# Mutations in a nanobody designed against a DC-UbP/UBTD2 N-terminal domain-containing protein

Target, a DC-UbP/UBTD2 N-terminal domain-containing protein from Pentapetalae: MGCAGSSQAKGDGSAKKIRKPKPWKHPQPITNSQLVQLREEFWDTAPHYGGRKEIWDALRAAAEADINLAQAIVDSAGVIIQNPDMTVCYDERGAKYELPKYVLSEPTNLIQEG

Starting nanobody (VHH, 118 residues): QVKLEESGGGLVQAGGSLRLSCAASGRDFSSKAFGWFRQTPGKERELVAAIIGASDTTHYADSVKGRFTISRDNAKSTVYLQMNSLKPEDTAVYYCAASRLYSDGSYWGPGTQVTVSS

The site was a largely helical surface of the target, where nonpolar A61, L69, A72 and I73 lay alongside acidic D57, E64 and the loop residue D66. Numbering is sequential along each chain, not by an antibody scheme.

The nanobody's framework residues F37 and L47 and its CDR2 residue A50 covered target L69, A72 and I73. Its H59 hydrogen-bonded to target S76, and its A33 rested against target A65. In CDR3, Y102 and S106 hydrogen-bonded to target R39 and D66, respectively.

All structures and binding effects were computed, and none was tested experimentally. Each round mutated the nanobody's best design so far, called the parent.

## Round 1: T57→E and G105→H

T57→E with G105→H left the predicted hold on the target looser than the parent's. In CDR2, T57 had rested against target D57, while G105 in CDR3 had grazed target D66. The mutant could not be placed reliably, so its contacts were unknown. Glutamate beside an aspartate may have caused repulsion.

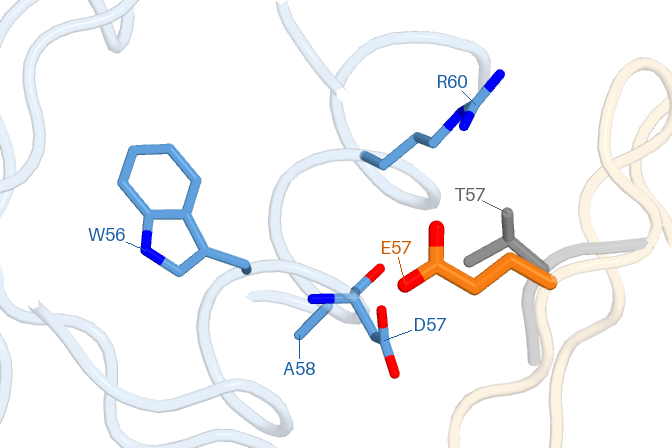
T57→E, overlaid on the parent's pose near target D57, A58 and R60, with the old side chain gray, the new one orange and target residues blue. Only one of the repeated predictions is pictured each time, with dashes for its possible hydrogen bonds; only those that persist from model to model count as bonds in the text.

## Round 2: F34→Y and G35→F

The F34→Y, G35→F mutant looked like a step backward in predicted binding. Both CDR1 positions had made slight contact with target L69, and no dependable complex emerged after mutation. Position 35 generally faces a tightly packed part of the fold, where a phenyl ring may not have fitted.

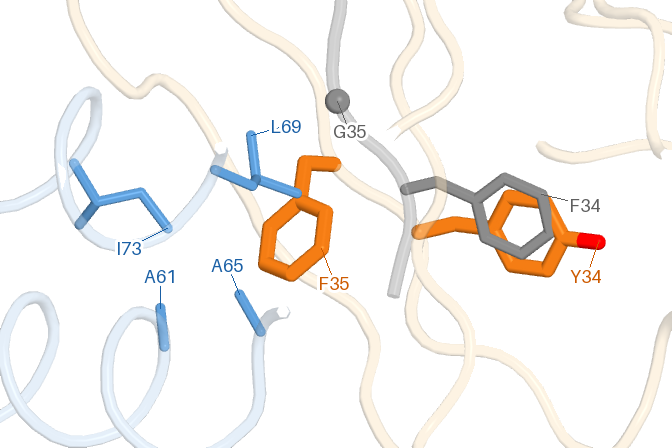
F34→Y and G35→F with target A61, A65, L69 and I73.

## Round 3: F34→L and T58→Y

What F34→L and T58→Y produced was weaker predicted binding. F34 had only brushed target L69, and T58 in CDR2 had brushed target D57. The mutant's placement was uncertain, and such marginal contacts did not explain the loss.

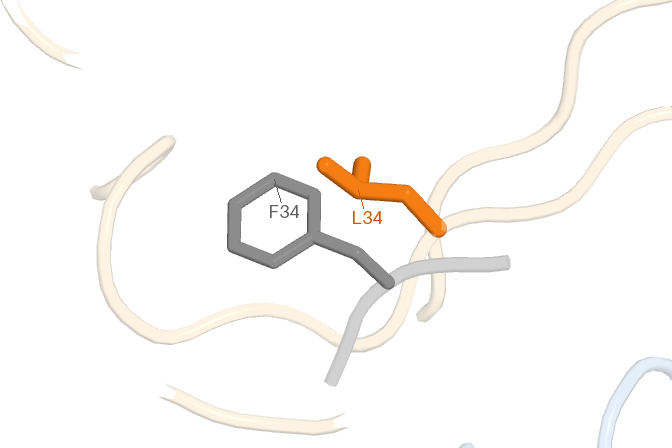
F34→L, with no target residue close enough to be drawn.

## Round 4: A50→S and Y102→F

A50→S with Y102→F was predicted to reduce binding. A50 had sat against target I73, and Y102 had hydrogen-bonded to target R39 while contacting target L104 and S105. No reliable pose remained. The pair added a hydroxyl beside a nonpolar residue and removed one from a polar contact, and either could have been costly.

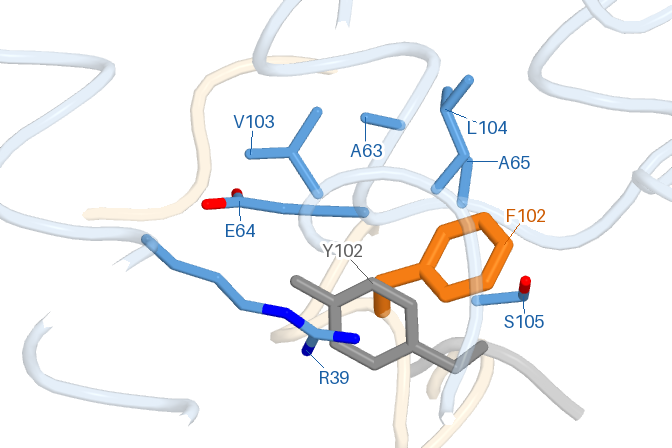
Y102→F with target R39, L104, S105 and neighboring residues.

## Round 5: S99→K and G105→D

S99→K with G105→D loosened the modeled hold. Both CDR3 residues had bordered target D66, S99 closely and G105 faintly, and the mutant found no well-defined position. Lysine offered a complementary charge but may have been too long, while aspartate risked repelling target D66.

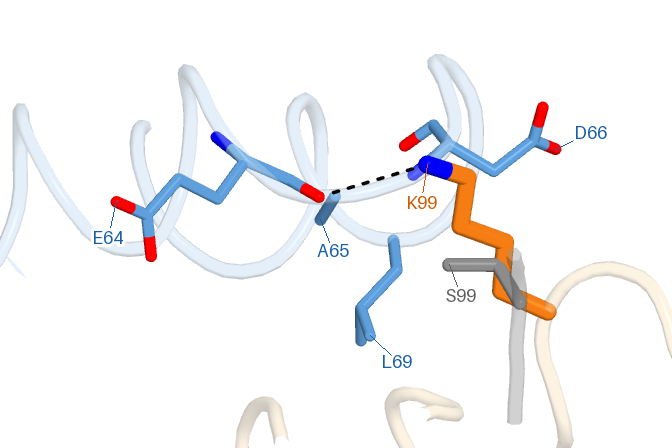
S99→K with target E64, A65, D66 and L69.

## Round 6: K32→L and S106→T

The K32→L, S106→T mutant looked like an improvement in predicted binding. Position 32 in CDR1 had no persistent target contact before or after. S106 had made backbone and side-chain hydrogen bonds to target D66, whereas T106 only skimmed target N68.

The nanobody shifted, however. Its S55 and S99 gained hydrogen bonds to target E64 and D66, respectively, and its T57 met target A61. The benefit may have come from this rearrangement, which let small hydroxyl side chains engage the carboxylates. Neither mutation could be credited alone, and both were carried into the new parent.

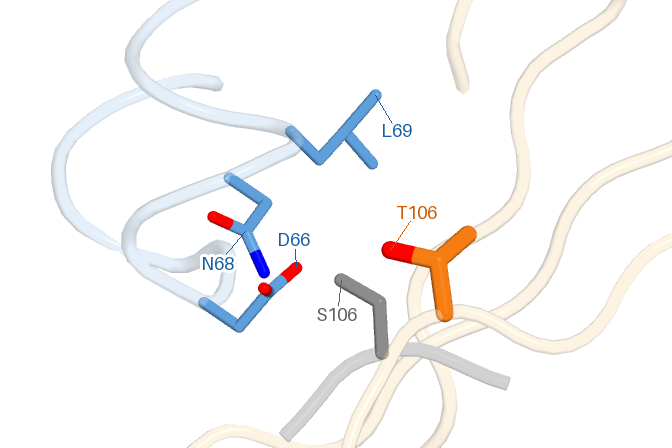
S106→T with target D66, N68 and L69.

## Round 7: A50→W and S55→R

A50→W and S55→R produced much weaker predicted binding. In CDR2, A50 had contacted target I73 and S55 had hydrogen-bonded to target E64. The mutant had no trustworthy pose. Tryptophan probably crowded a space suited to a methyl group, and arginine, despite its charge, may have overreached the serine's partner.

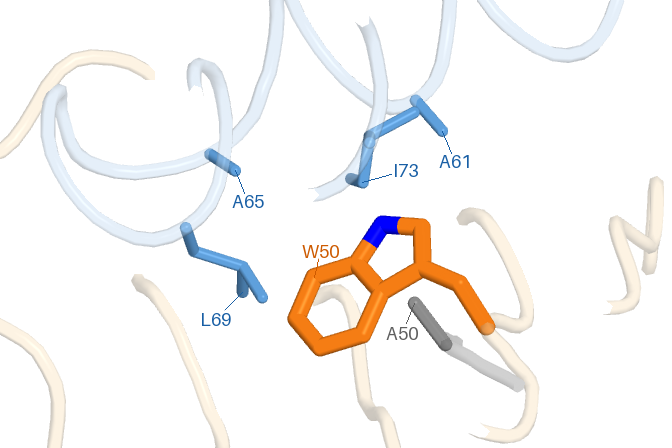
A50→W with target A61, A65, L69 and I73.

## Round 8: A33→P and S99→N

The prediction for A33→P with S99→N was a sharp reduction in binding. A33 had lain against target A65, and S99 had hydrogen-bonded to target D66. The new complex was poorly defined. Proline constrains the backbone, and asparagine, although polar, may not have reproduced serine's short-range geometry.

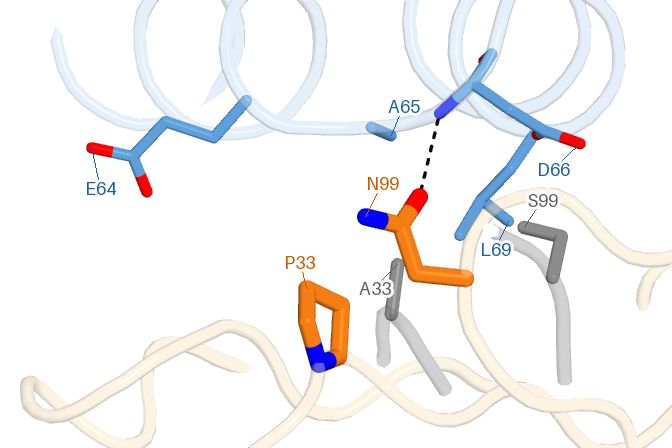
A33→P and S99→N with target E64, A65, D66 and L69.

## Round 9: A33→F and S99→N

A33→F with S99→N left the predicted hold far looser. No reliable placement replaced the parent's contacts with target A65 and D66. An aromatic ring may have overfilled the alanine-to-alanine contact. Sharing this outcome with round 8 cast suspicion on S99→N without isolating it.

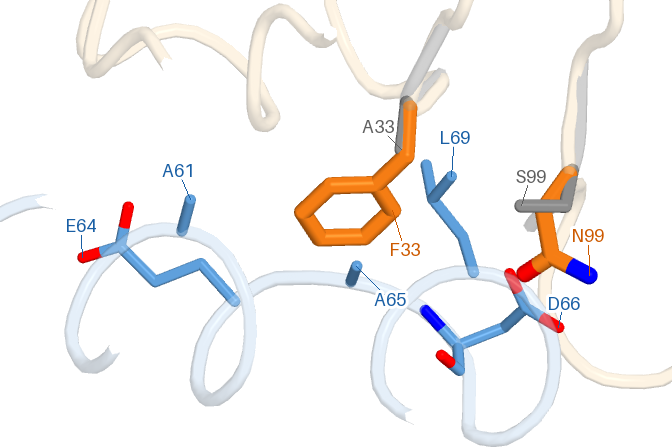
A33→F and S99→N, overlaid on the parent's pose near target E64, A65, D66 and L69.

## Round 10: A50→P and L101→G

The A50→P, L101→G mutant looked like a large step backward in modeled binding. A50 had abutted target I73, whereas L101 had only glanced off target K20, A65 and D66. The mutant's orientation was unresolved. Proline could have distorted the strand carrying position 50, and glycine could have made CDR3 too flexible.

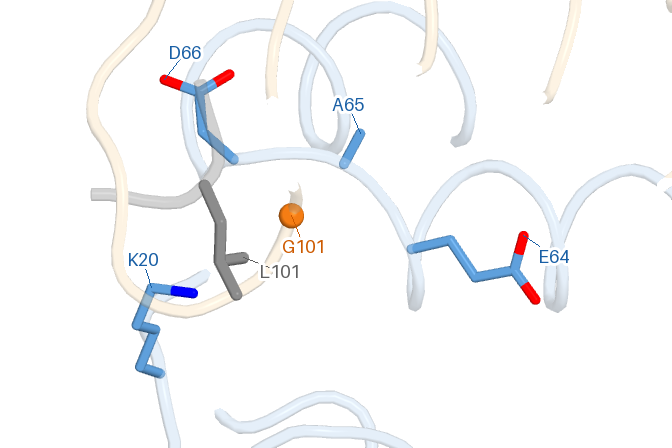
L101→G with target K20, E64, A65 and D66.

## Round 11: A50→D and S55→L

What A50→D and S55→L yielded was far weaker predicted binding, with no credible arrangement of the complex. Aspartate put a charge where A50 had met nonpolar target I73, probably at a cost in desolvation. Leucine lacked the hydroxyl with which S55 had bonded to target E64.

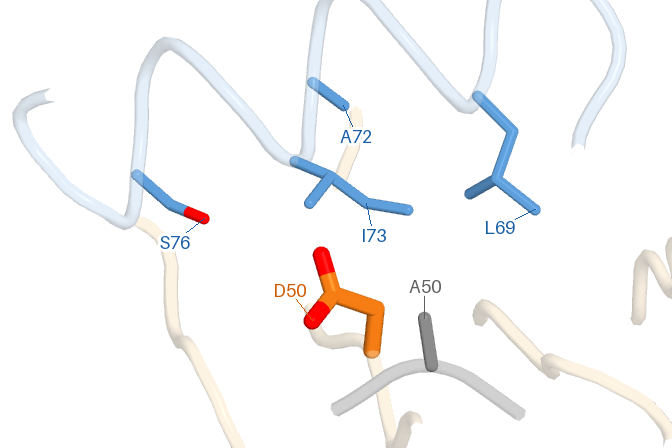
A50→D with target L69, A72, I73 and S76.

## Round 12: A50→M and S103→T

A50→M with S103→T was predicted to reduce binding greatly, and the mutant could not be positioned with confidence. S103 in CDR3 had been only marginally in contact with target D66. Methionine kept position 50 nonpolar opposite target I73, so the result suggested a size limit there, although S103→T may have contributed.

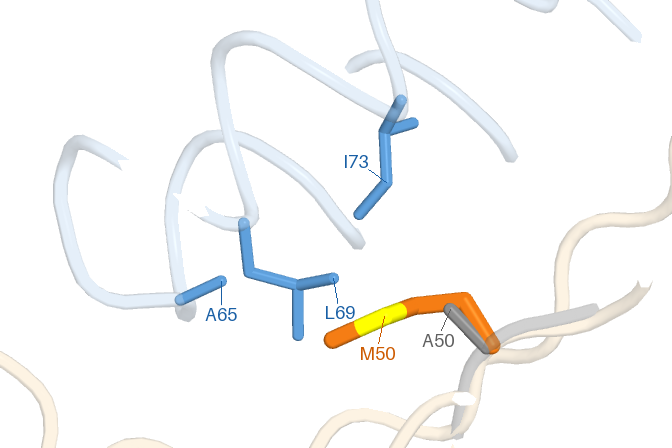
A50→M, overlaid on the parent's pose near target A65, L69 and I73.

## Round 13: T57→Q and T106→S

T57→Q with T106→S greatly loosened the computed hold. T57 had nestled against target R60 and A61, and T106 had skimmed target N68. The new contacts could not be established. Glutamine, like glutamate in round 1, may have been too long for position 57, but restoring serine at 106 could also have undone the round 6 rearrangement.

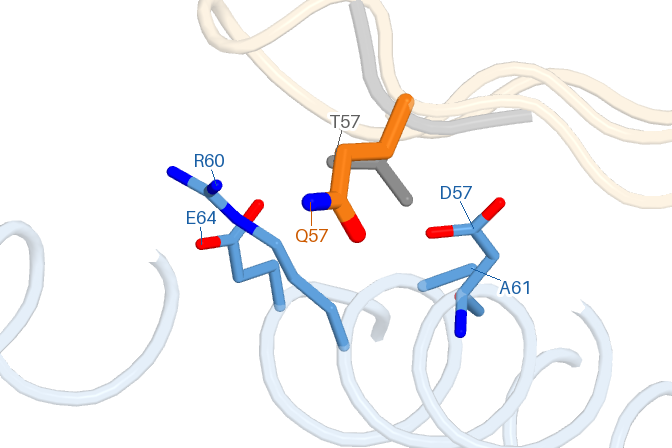
T57→Q, overlaid on the parent's pose near target D57, R60, A61 and E64.

## Round 14: F34→Y and S99→V

The F34→Y, S99→V mutant looked like a major setback for predicted binding, and its pose was indeterminate. F34 had had little contact with target L69, while S99 had bonded to target D66. Valine cannot donate a side-chain hydrogen bond, which offered one explanation, though F34→Y had also accompanied a loss in round 2.

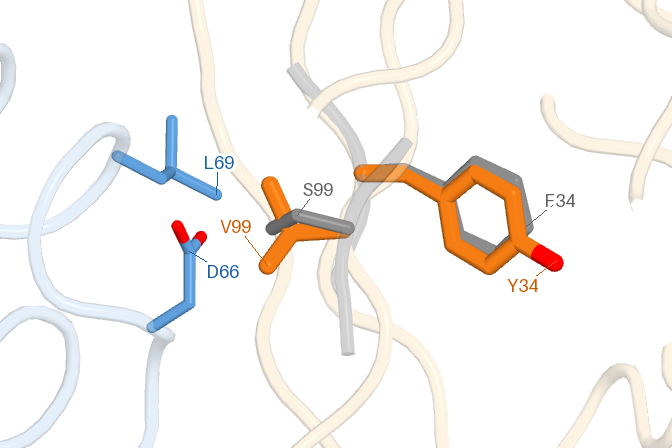
F34→Y and S99→V, overlaid on the parent's pose near target D66 and L69.

## Round 15: A33→P and Y102→F

A33→P and Y102→F produced weaker predicted binding. P33 gave up alanine's contact with target A65 and merely grazed target D66 and L69. Y102 had been faintly touching target E106, and F102 kept no consistent contact. The nanobody's H59 also lost its packing against target S76 and A77, suggesting a disturbance across the interface. This milder loss than in round 8, which shared A33→P, again implicated S99→N there.

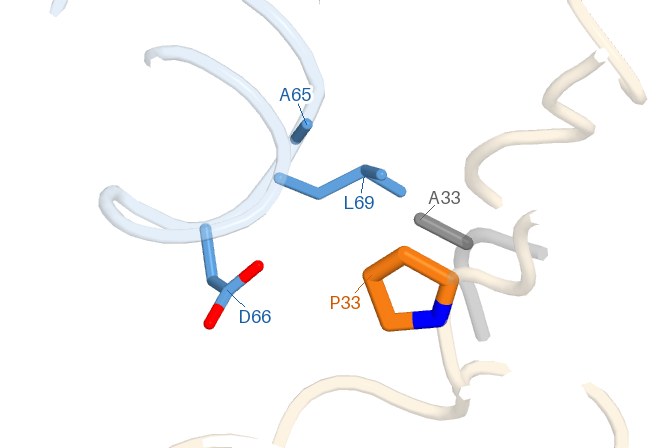
A33→P with target A65, D66 and L69.

## Round 16: S55→F and S99→R

The prediction for S55→F with S99→R was a steep fall in binding. The two serines had hydrogen-bonded to target E64 and D66, respectively, and without them no convincing pose was found. Phenylalanine offered no equivalent donor, and arginine, like lysine in round 5, may have been too large beside target D66.

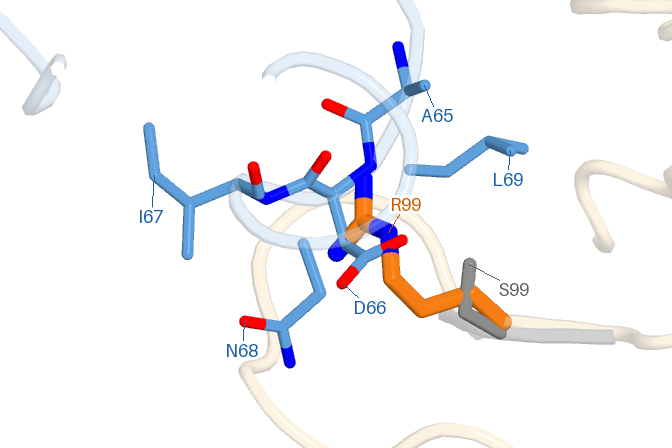
S99→R, overlaid on the parent's pose near target A65, D66, N68 and L69.

## Round 17: I52→G and Y102→Q

I52→G with Y102→Q left the predicted hold far tighter. In CDR2, I52 had pressed against target A61, E64 and A65, whereas G52 only brushed A61 and E64. Q102 lightly touched target L104 and S105 as well as E106, the tyrosine's faint partner.

The nanobody moved again. Its A54 gained packing and a backbone hydrogen bond with target E64, and its S55 bonded to target R60, while its T57 left target A61. Removing isoleucine's bulk plausibly let the CDR2 backbone settle around the glutamate, although the share due to Y102→Q was not separated. Both mutations were kept.

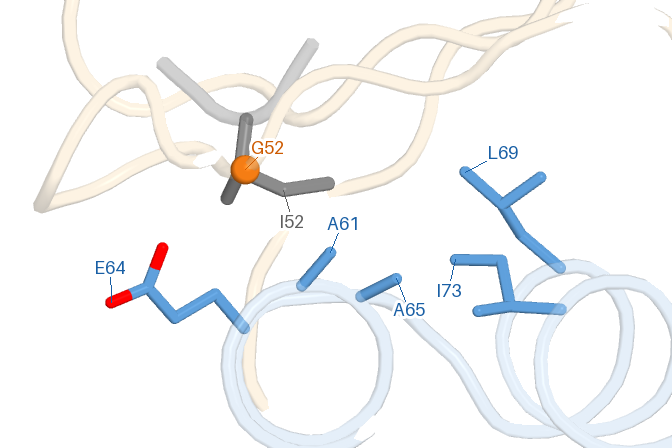
I52→G with target A61, E64, A65, L69 and I73.

## Final design: K32→L, I52→G, Y102→Q and S106→T

The round 17 mutant was the best overall, with a confidently modeled interface and far better predicted binding than the start.

Final nanobody: QVKLEESGGGLVQAGGSLRLSCAASGRDFSSLAFGWFRQTPGKERELVAAIGGASDTTHYADSVKGRFTISRDNAKSTVYLQMNSLKPEDTAVYYCAASRLQSDGTYWGPGTQVTVSS

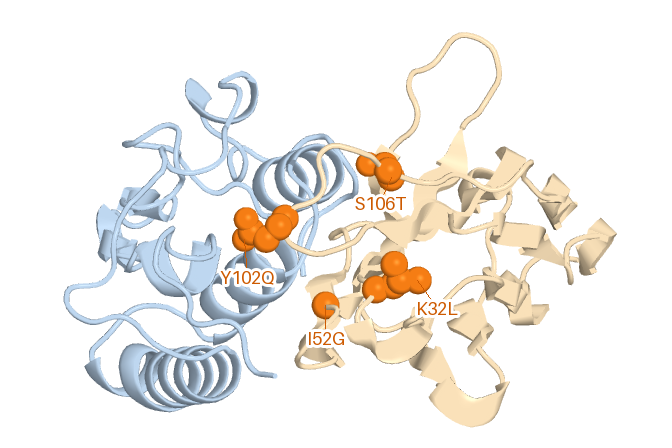
The final complex, with the target pale blue, the nanobody pale orange and side chains that differ from the start as orange spheres.

## What the predictions favored at this site

The predictions favored a nonpolar contact area bordered by short hydrogen-bonding groups. The nanobody's F37, L47 and A50 covered target L69, A72 and I73, with its H59 bonding to target S76 and its A33 meeting target A65. F37, L47 and H59 were never varied, so their importance was inferred from contacts alone.

The target's acidic residues were best served by backbone groups and small hydroxyl side chains. In the final model, the backbones of nanobody G53, A54 and S55 hydrogen-bonded to target E64, with glycine at 52 and with L101 lying against the same glutamate. The S55 side chain bridged target R60 and E64, T57 rested on target D57 and R60, and S99 and T106 both bonded to target D66. Nanobody position 102 did not need an aromatic ring in this pose.

Because mutations always came in pairs, individual preferences remained inferences. The predictions favored keeping alanine at nanobody positions 33 and 50, serine at 55 and 99, and threonine at 57. They argued against bulk or proline at 33 and 50, polarity at 50, longer side chains at 57, and larger or nonpolar replacements at 55 and 99, including lysine or arginine whose charge appeared to complement the target.